# Minibinder mutations at a mixed polar and nonpolar site on aspartate 1-decarboxylase

The site on aspartate 1-decarboxylase from Thermoactinomycetaceae posed a problem of mixed chemistry. It combined an exposed strand edge, nonpolar side chains, basic residues and a polar C-terminal tail, so a binder had to bury hydrophobic surface without stranding charges or backbone hydrogen-bonding groups. All structures and effects described here were computed, and none was measured.

Target sequence: MLHMTCKGKIHRARVTEANLDYVGSISIDEQLMEAASIRPFEMVQINGLRSAQTWQTYTIPAPYGSGEICVNGPPAHLFRVGDLVIILSVGFFTESDLERFQHRTVLVDEQNHLVDVKTYTRQSAHHIRGGEGK

Starting binder sequence: GVEYEKDEGYSLEFEMELNDNGYYYMLMTATDENGEEVLTSEVYVEVEDEEDAADAEAEYRALKRLFRQAVRALRR

In the starting model, the 76-residue binder paired its fourth strand with target Leu2 and Met4. Its helix lay across the target's sheet, reaching from Arg12 to Phe92, and binder Tyr23 touched Ile128 in the target's tail. Each round mutated the baseline, meaning the best design up to that point.

## 1. A70Y

According to the model, A70Y likely diminished binding. Binder Ala70, late in the helix, had rested against target Phe92, whereas the tyrosine variant could not be placed reliably on the target. The space probably suited a methyl group better than a phenol ring. The starting design remained the baseline.

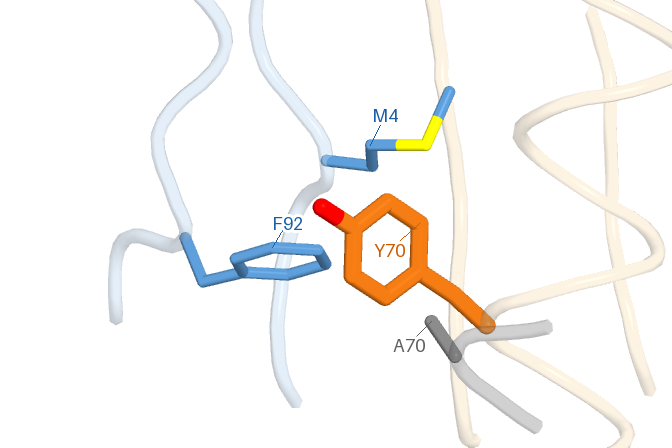
A70Y near target Met4 and Phe92, with the old side chain in gray, the new one in orange and target residues in blue. The close-ups each come from a single predicted structure, whose polar contacts are dashed; the text goes by what most predictions agree on, which may be fewer bonds.

## 2. F67W

The predicted affinity of F67W came out behind the baseline. Phe67 in the binder helix had made nonpolar contact with target Met4, and tryptophan left the binding geometry uncertain. The larger indole may not have fitted where the helix met the paired strands. Phenylalanine was retained.

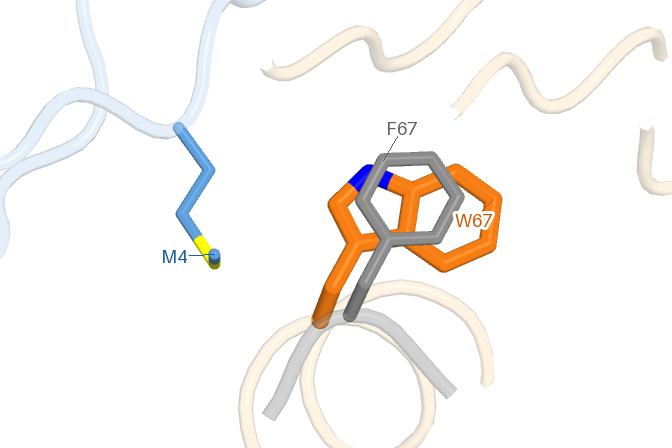
F67W beside target Met4.

## 3. Y23W

The binding outlook for Y23W was likely neutral. On the binder's third strand, tryptophan preserved the tyrosine's contact with target Ile128 and also reached target Tyr120. Either aromatic ring apparently served, and the added contact brought no clear advantage. The baseline was unchanged.

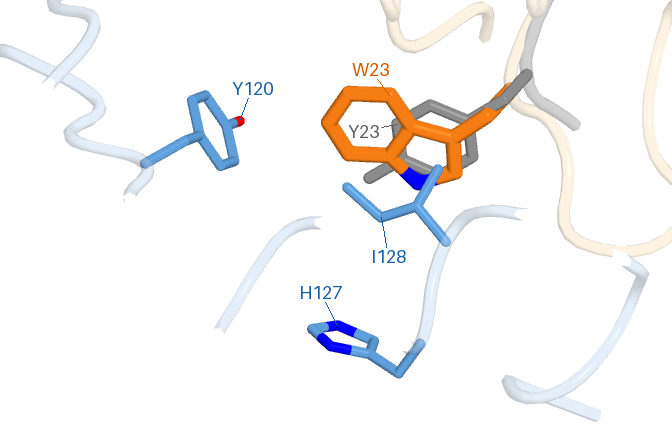
Y23W with target Tyr120, His127 and Ile128.

## 4. Y44L

In the model, Y44L likely had little effect on binding. Binder Tyr44, on the fourth strand, had no persistent partner, while leucine settled against target Ala125 and Ile128. Nonpolar contact with a possibly mobile tail may have been worth little here, and the mutation was not kept.

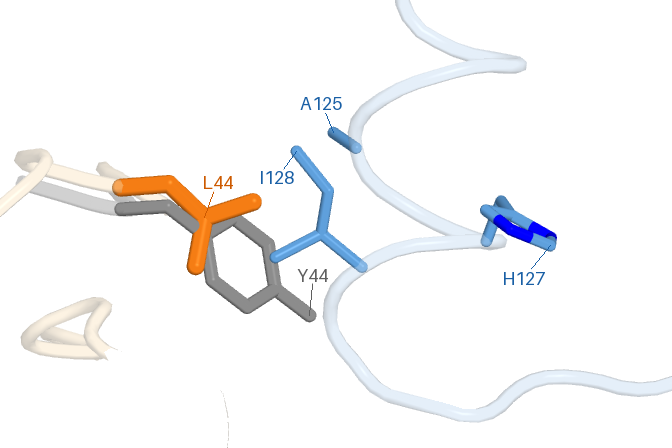
Y44L with target Ala125, His127 and Ile128.

## 5. E17G+V43D

Set against the baseline, E17G+V43D came out ahead in predicted affinity. Position 17, on the binder's second strand, made no lasting target contact as either residue. On the fourth strand, Asp43 grazed target Lys9, where valine had no regular partner.

A carboxylate near lysine could have been favorable, but the contacts did not explain the gain. Indeed, binder Glu46 lost its salt bridge to target Lys118, binder Glu51 its packing against target Arg12, and binder Asp55 its hydrogen bond to target His11. The pair entered the baseline, with neither mutation tested alone.

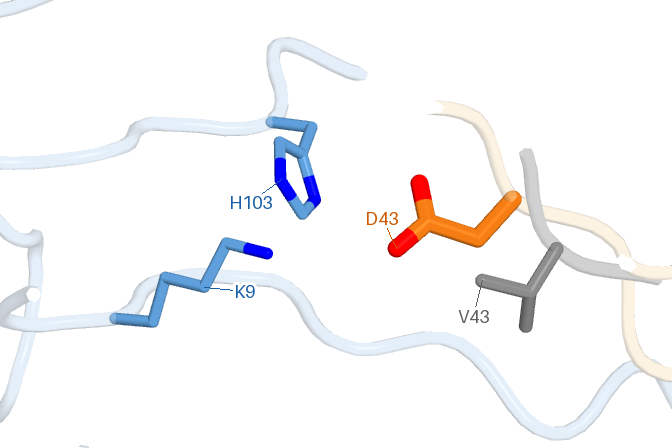
V43D near target Lys9 and His103.

## 6. E59L+A62W+L66Q

The binding outlook for E59L+A62W+L66Q was likely strongly negative. Along the binder helix, Glu59 had formed a salt bridge with target Lys9 and lain against Ile86 and Leu88. Binder Ala62 had lightly touched target Gln45, Asn47 and Thr54, and binder Leu66 had covered target Met4 and Val90.

The variant had no dependable bound arrangement and was discarded. Lost charge pairing, crowding at position 62 and a polar amide on a nonpolar patch were all plausible causes.

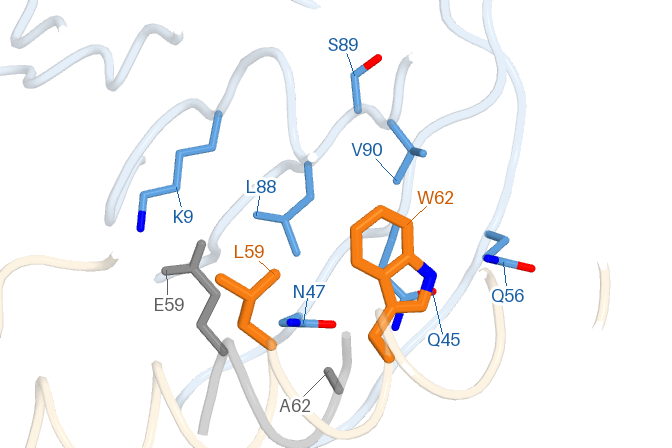
E59L and A62W among target Lys9, Gln45, Asn47, Gln56, Leu88 and Val90.

## 7. L39F+E59W

The model indicated that L39F+E59W likely weakened binding. On the binder's fourth strand, Phe39 kept the leucine's contacts with target Leu2 and Phe92 and added Met4. In the helix, Trp59 gave up the salt bridge to target Lys9, instead contacting target Asn47, Leu49 and Ile86, with a backbone hydrogen bond to Gln45.

Binder Tyr44 gained a backbone hydrogen bond to target Lys9 and binder Ala62 packed against target Thr54, but binder Glu51 lost its salt bridge to target Arg12. The new contacts apparently did not repay the lost charge pairs, and the baseline stood.

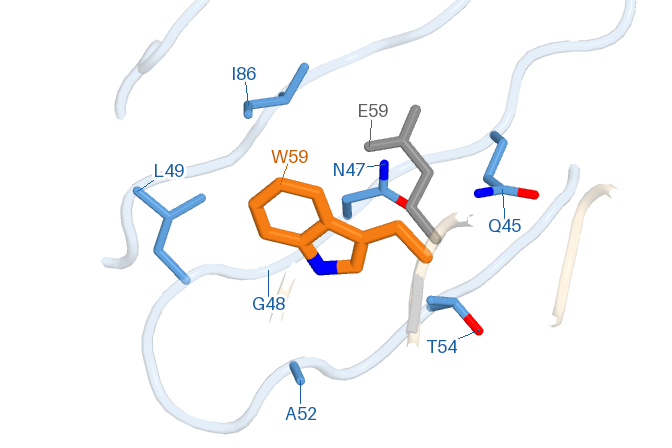
E59W near target Gln45, Asn47, Leu49 and Ile86, with the old binder superimposed on the new pose.

## 8. L27Y+V38F+E46D

In computed affinity, L27Y+V38F+E46D came out ahead of the baseline. On the binder's third strand, Leu27 had only brushed target Arg129, whereas tyrosine lay against it, a pairing well suited to an aromatic ring and a flat guanidinium group. On the fourth strand, Phe38 kept the valine's backbone hydrogen bonding with target Leu2, and position 46 had no stable partner before or after.

Binder Glu13 also gained a salt bridge to target Arg129, and binder Glu42 packed against and hydrogen-bonded to target Ser124. A better-held tail was a reasonable explanation, although no single mutation could be credited. All three were carried forward.

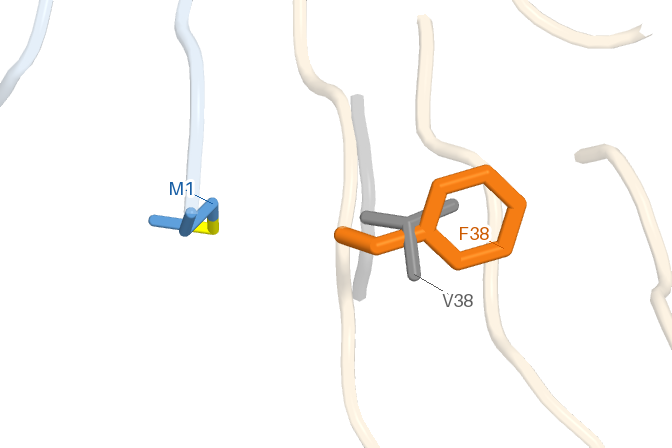
V38F beside target Met1.

## 9. A58I

For A58I, the binding outlook was likely positive. Ala58 in the binder helix had made no consistent target contact, but isoleucine reached target Leu49 and Ala52. Binder Asp55 and Leu63 also gained packing against target Ile86 and Leu88, respectively. The branched side chain probably filled vacant nonpolar space and helped seat the helix. This variant became the baseline.

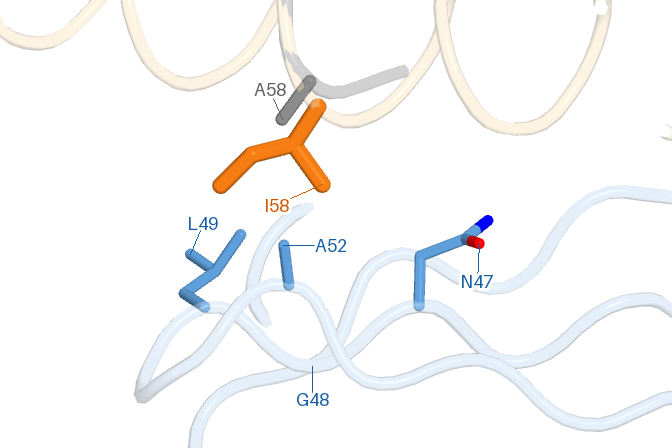
A58I with target Asn47, Gly48, Leu49 and Ala52.

## 10. E15W

According to the model, E15W likely diminished binding greatly. Glu15, on the binder's second strand, had formed a salt bridge with target Arg129, and tryptophan found no lasting partner. The links from binder Glu13 to target Arg129 and from binder Glu42 to target Ser124 also disappeared.

Binder Asp46 picked up target Lys118 and Tyr120, and binder Leu66 met target Gln45, evidently without compensating. This single mutation suggested that the carboxylate helped organize the tail. Glu15 was retained.

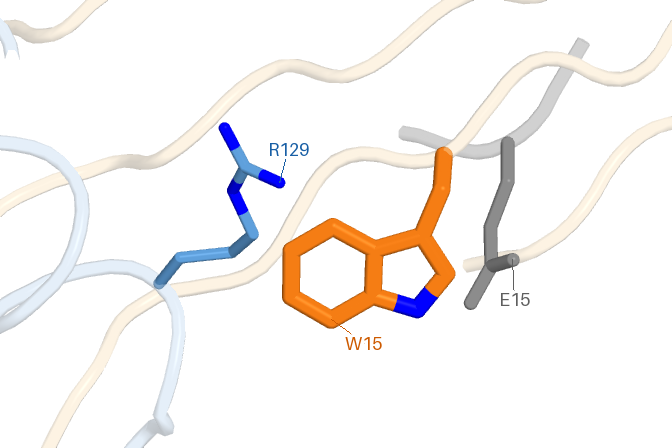
E15W near target Arg129.

## 11. E51Q+L63Y

The expected affinity of E51Q+L63Y fell behind the baseline. In the binder helix, Gln51 still lay against target Arg12 but lacked the charge for a salt bridge. Binder Tyr63 kept the leucine's contacts with target Met4 and Leu88, added Val90, and hydrogen-bonded to the target backbone at Met4 and Cys6.

Binder Asp55, meanwhile, lost contact with target Ile86. Either the missing charge or a helix displaced by the larger ring could have outweighed the additions. Neither mutation was adopted.

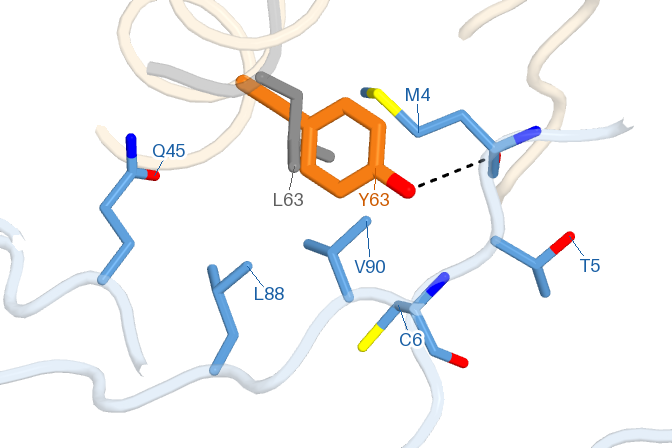
L63Y among target Met4, Cys6, Leu88 and Val90.

## 12. D43Y+D55I+E59Q

The binding outlook for D43Y+D55I+E59Q was likely much poorer. On the binder's fourth strand, Tyr43 exchanged glancing contacts with target Gln123 and Ala125 for packing against Cys6. In the helix, Ile55 touched target Leu49 and Ile86 but lost the aspartate's hydrogen bond to His11 and salt bridge to Arg12. Binder Gln59 no longer paired with target Lys9 and only skimmed Asn47, Ile86 and Leu88.

Binder Glu13 and Glu42 also released the target's tail. Removing so much negative charge probably suited this basic surface poorly, and the variant was dropped.

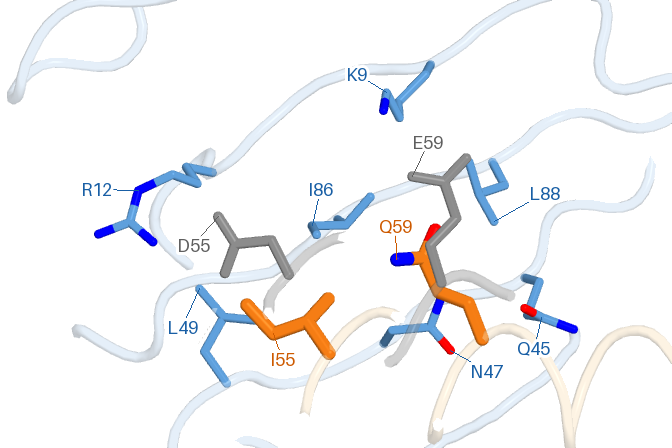
D55I and E59Q near target Lys9, Arg12, Leu49, Ile86 and Leu88.

## 13. Y27R+M28Q+E51D

The model suggested that Y27R+M28Q+E51D likely weakened binding sharply. On the binder's third strand, Arg27 lost the tyrosine's contacts with target His126 and Arg129, while position 28 remained in marginal contact with target Met4. In the helix, the shorter Asp51 no longer engaged target Arg12.

Binder Glu13 and Glu15 lost their salt bridges to target Arg129, and binder Tyr25 parted from target Ile128. Repulsion between arginines may have dislodged the tail, though its share of the loss was not isolated. The baseline was kept.

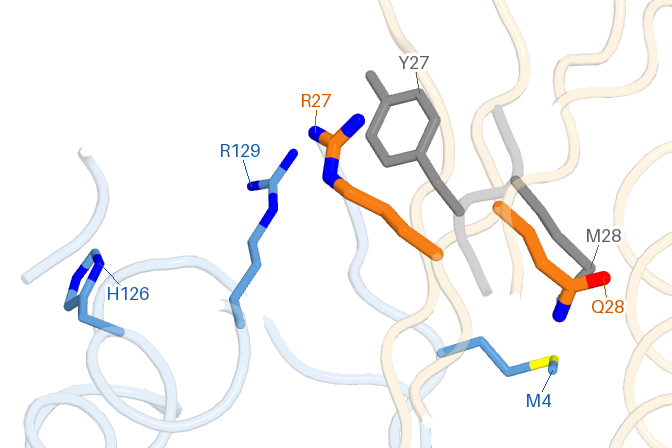
Y27R and M28Q with target Met4, His126 and Arg129.

## 14. N21Y+L39Y+D55N

In predicted affinity, N21Y+L39Y+D55N came out far behind the baseline. Asn21, in a binder loop, had hydrogen-bonded to the backbone of target Gly131. Binder Leu39 had nestled against target Leu2 and Phe92, and binder Asp55 had engaged target His11, Arg12 and Ile86.

No trustworthy pose emerged for the variant, which was set aside. Loss of the loop's amide, a hydroxyl among nonpolar residues or neutralization of the aspartate could each have contributed.

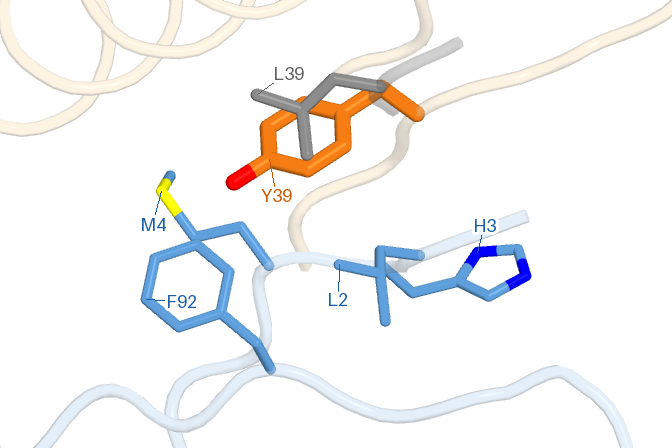
L39Y near target Leu2, His3, Met4 and Phe92.

## 15. Y25W

The binding outlook for Y25W was likely negative. Tyr25, on the binder's third strand, had supported target Ile128 and Arg129, but tryptophan held neither. Binder Glu13 and Glu42 lost their tail contacts too, while binder Asp46 gained a hydrogen bond to target Tyr120 and binder Leu66 touched target Gln45. Unlike position 23, this position seemed unable to accommodate an indole alongside the tail. Tyrosine was retained.

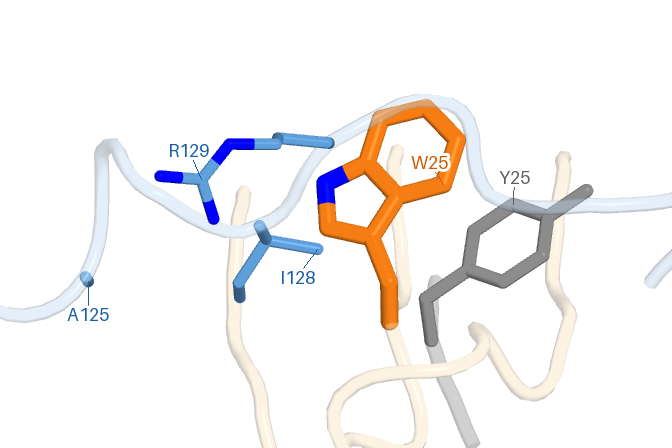
Y25W with target Ala125, Ile128 and Arg129.

## 16. Y23D+Y27Q

In the model, Y23D+Y27Q likely reduced binding. Binder Tyr23 had contacted target Ile128 and Lys134, and binder Tyr27 target His126 and Arg129. Neither polar replacement kept a steady partner.

Binder Glu13 and Glu15 lost target Arg129, and binder Glu42 lost its packing against target Ser124, while binder Asp46 turned to target Lys118 and Tyr120. The tail appeared to need an aromatic platform that added negative charge could not replace. The mutations were not kept.

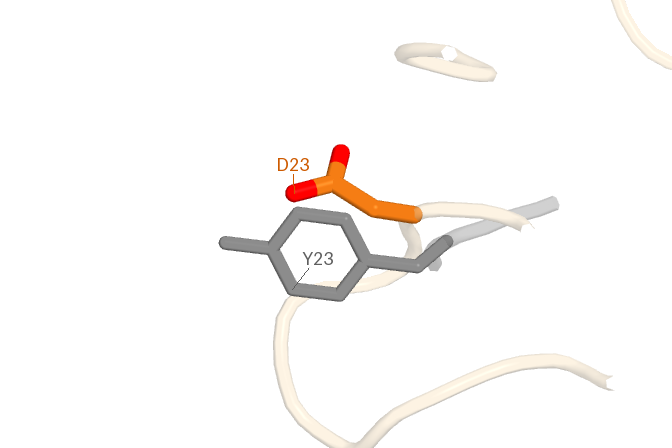
Y23D, with the old binder superimposed on the new pose and no target residue close enough to be drawn.

## Final design and requirements of the site

The best design was that of round 9, carrying E17G, L27Y, V38F, V43D, E46D and A58I. It had a confidently modelled interface and was predicted to bind far better than the starting design.

Final binder sequence: GVEYEKDEGYSLEFEMGLNDNGYYYMYMTATDENGEEFLTSEDYVDVEDEEDAADAEIEYRALKRLFRQAVRALRR

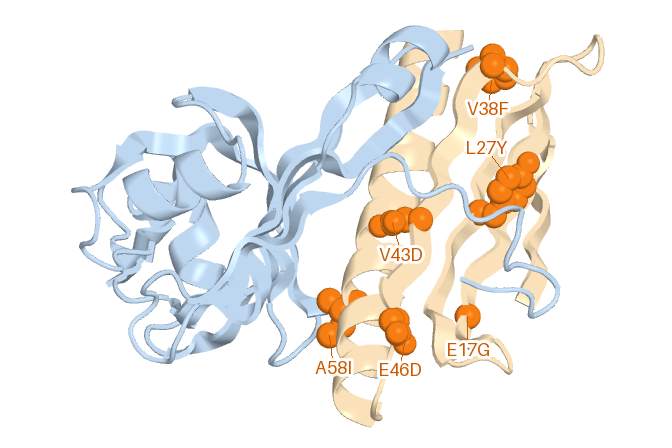
The final complex, with the target in pale blue, the binder in pale orange and side chains that differ from the start as orange spheres.

The predictions favored a binder whose strand paired through residues 38 to 41 with target Leu2 to Met4, flanked by closely fitted nonpolar side chains. Binder Leu39, Leu63, Leu66, Phe67 and Ala70 covered target Leu2, Met4, Leu88, Val90 and Phe92, and binder Ile58 usefully extended the packing to target Leu49 and Ala52. At the basic end of the site, the favored designs kept binder Glu51, Asp55 and Glu59 opposite target Arg12, His11 and Lys9, although these acids were changed only in combination with other mutations.

For the target's tail, the predictions favored aromatic rings at binder positions 23, 25 and 27, with tyrosine preferred over tryptophan at 25, and binder Glu13 and Glu15 paired with target Arg129. They argued against enlarging binder positions 67 and 70, stripping the aromatic platform, or trading salt bridges for extra packing.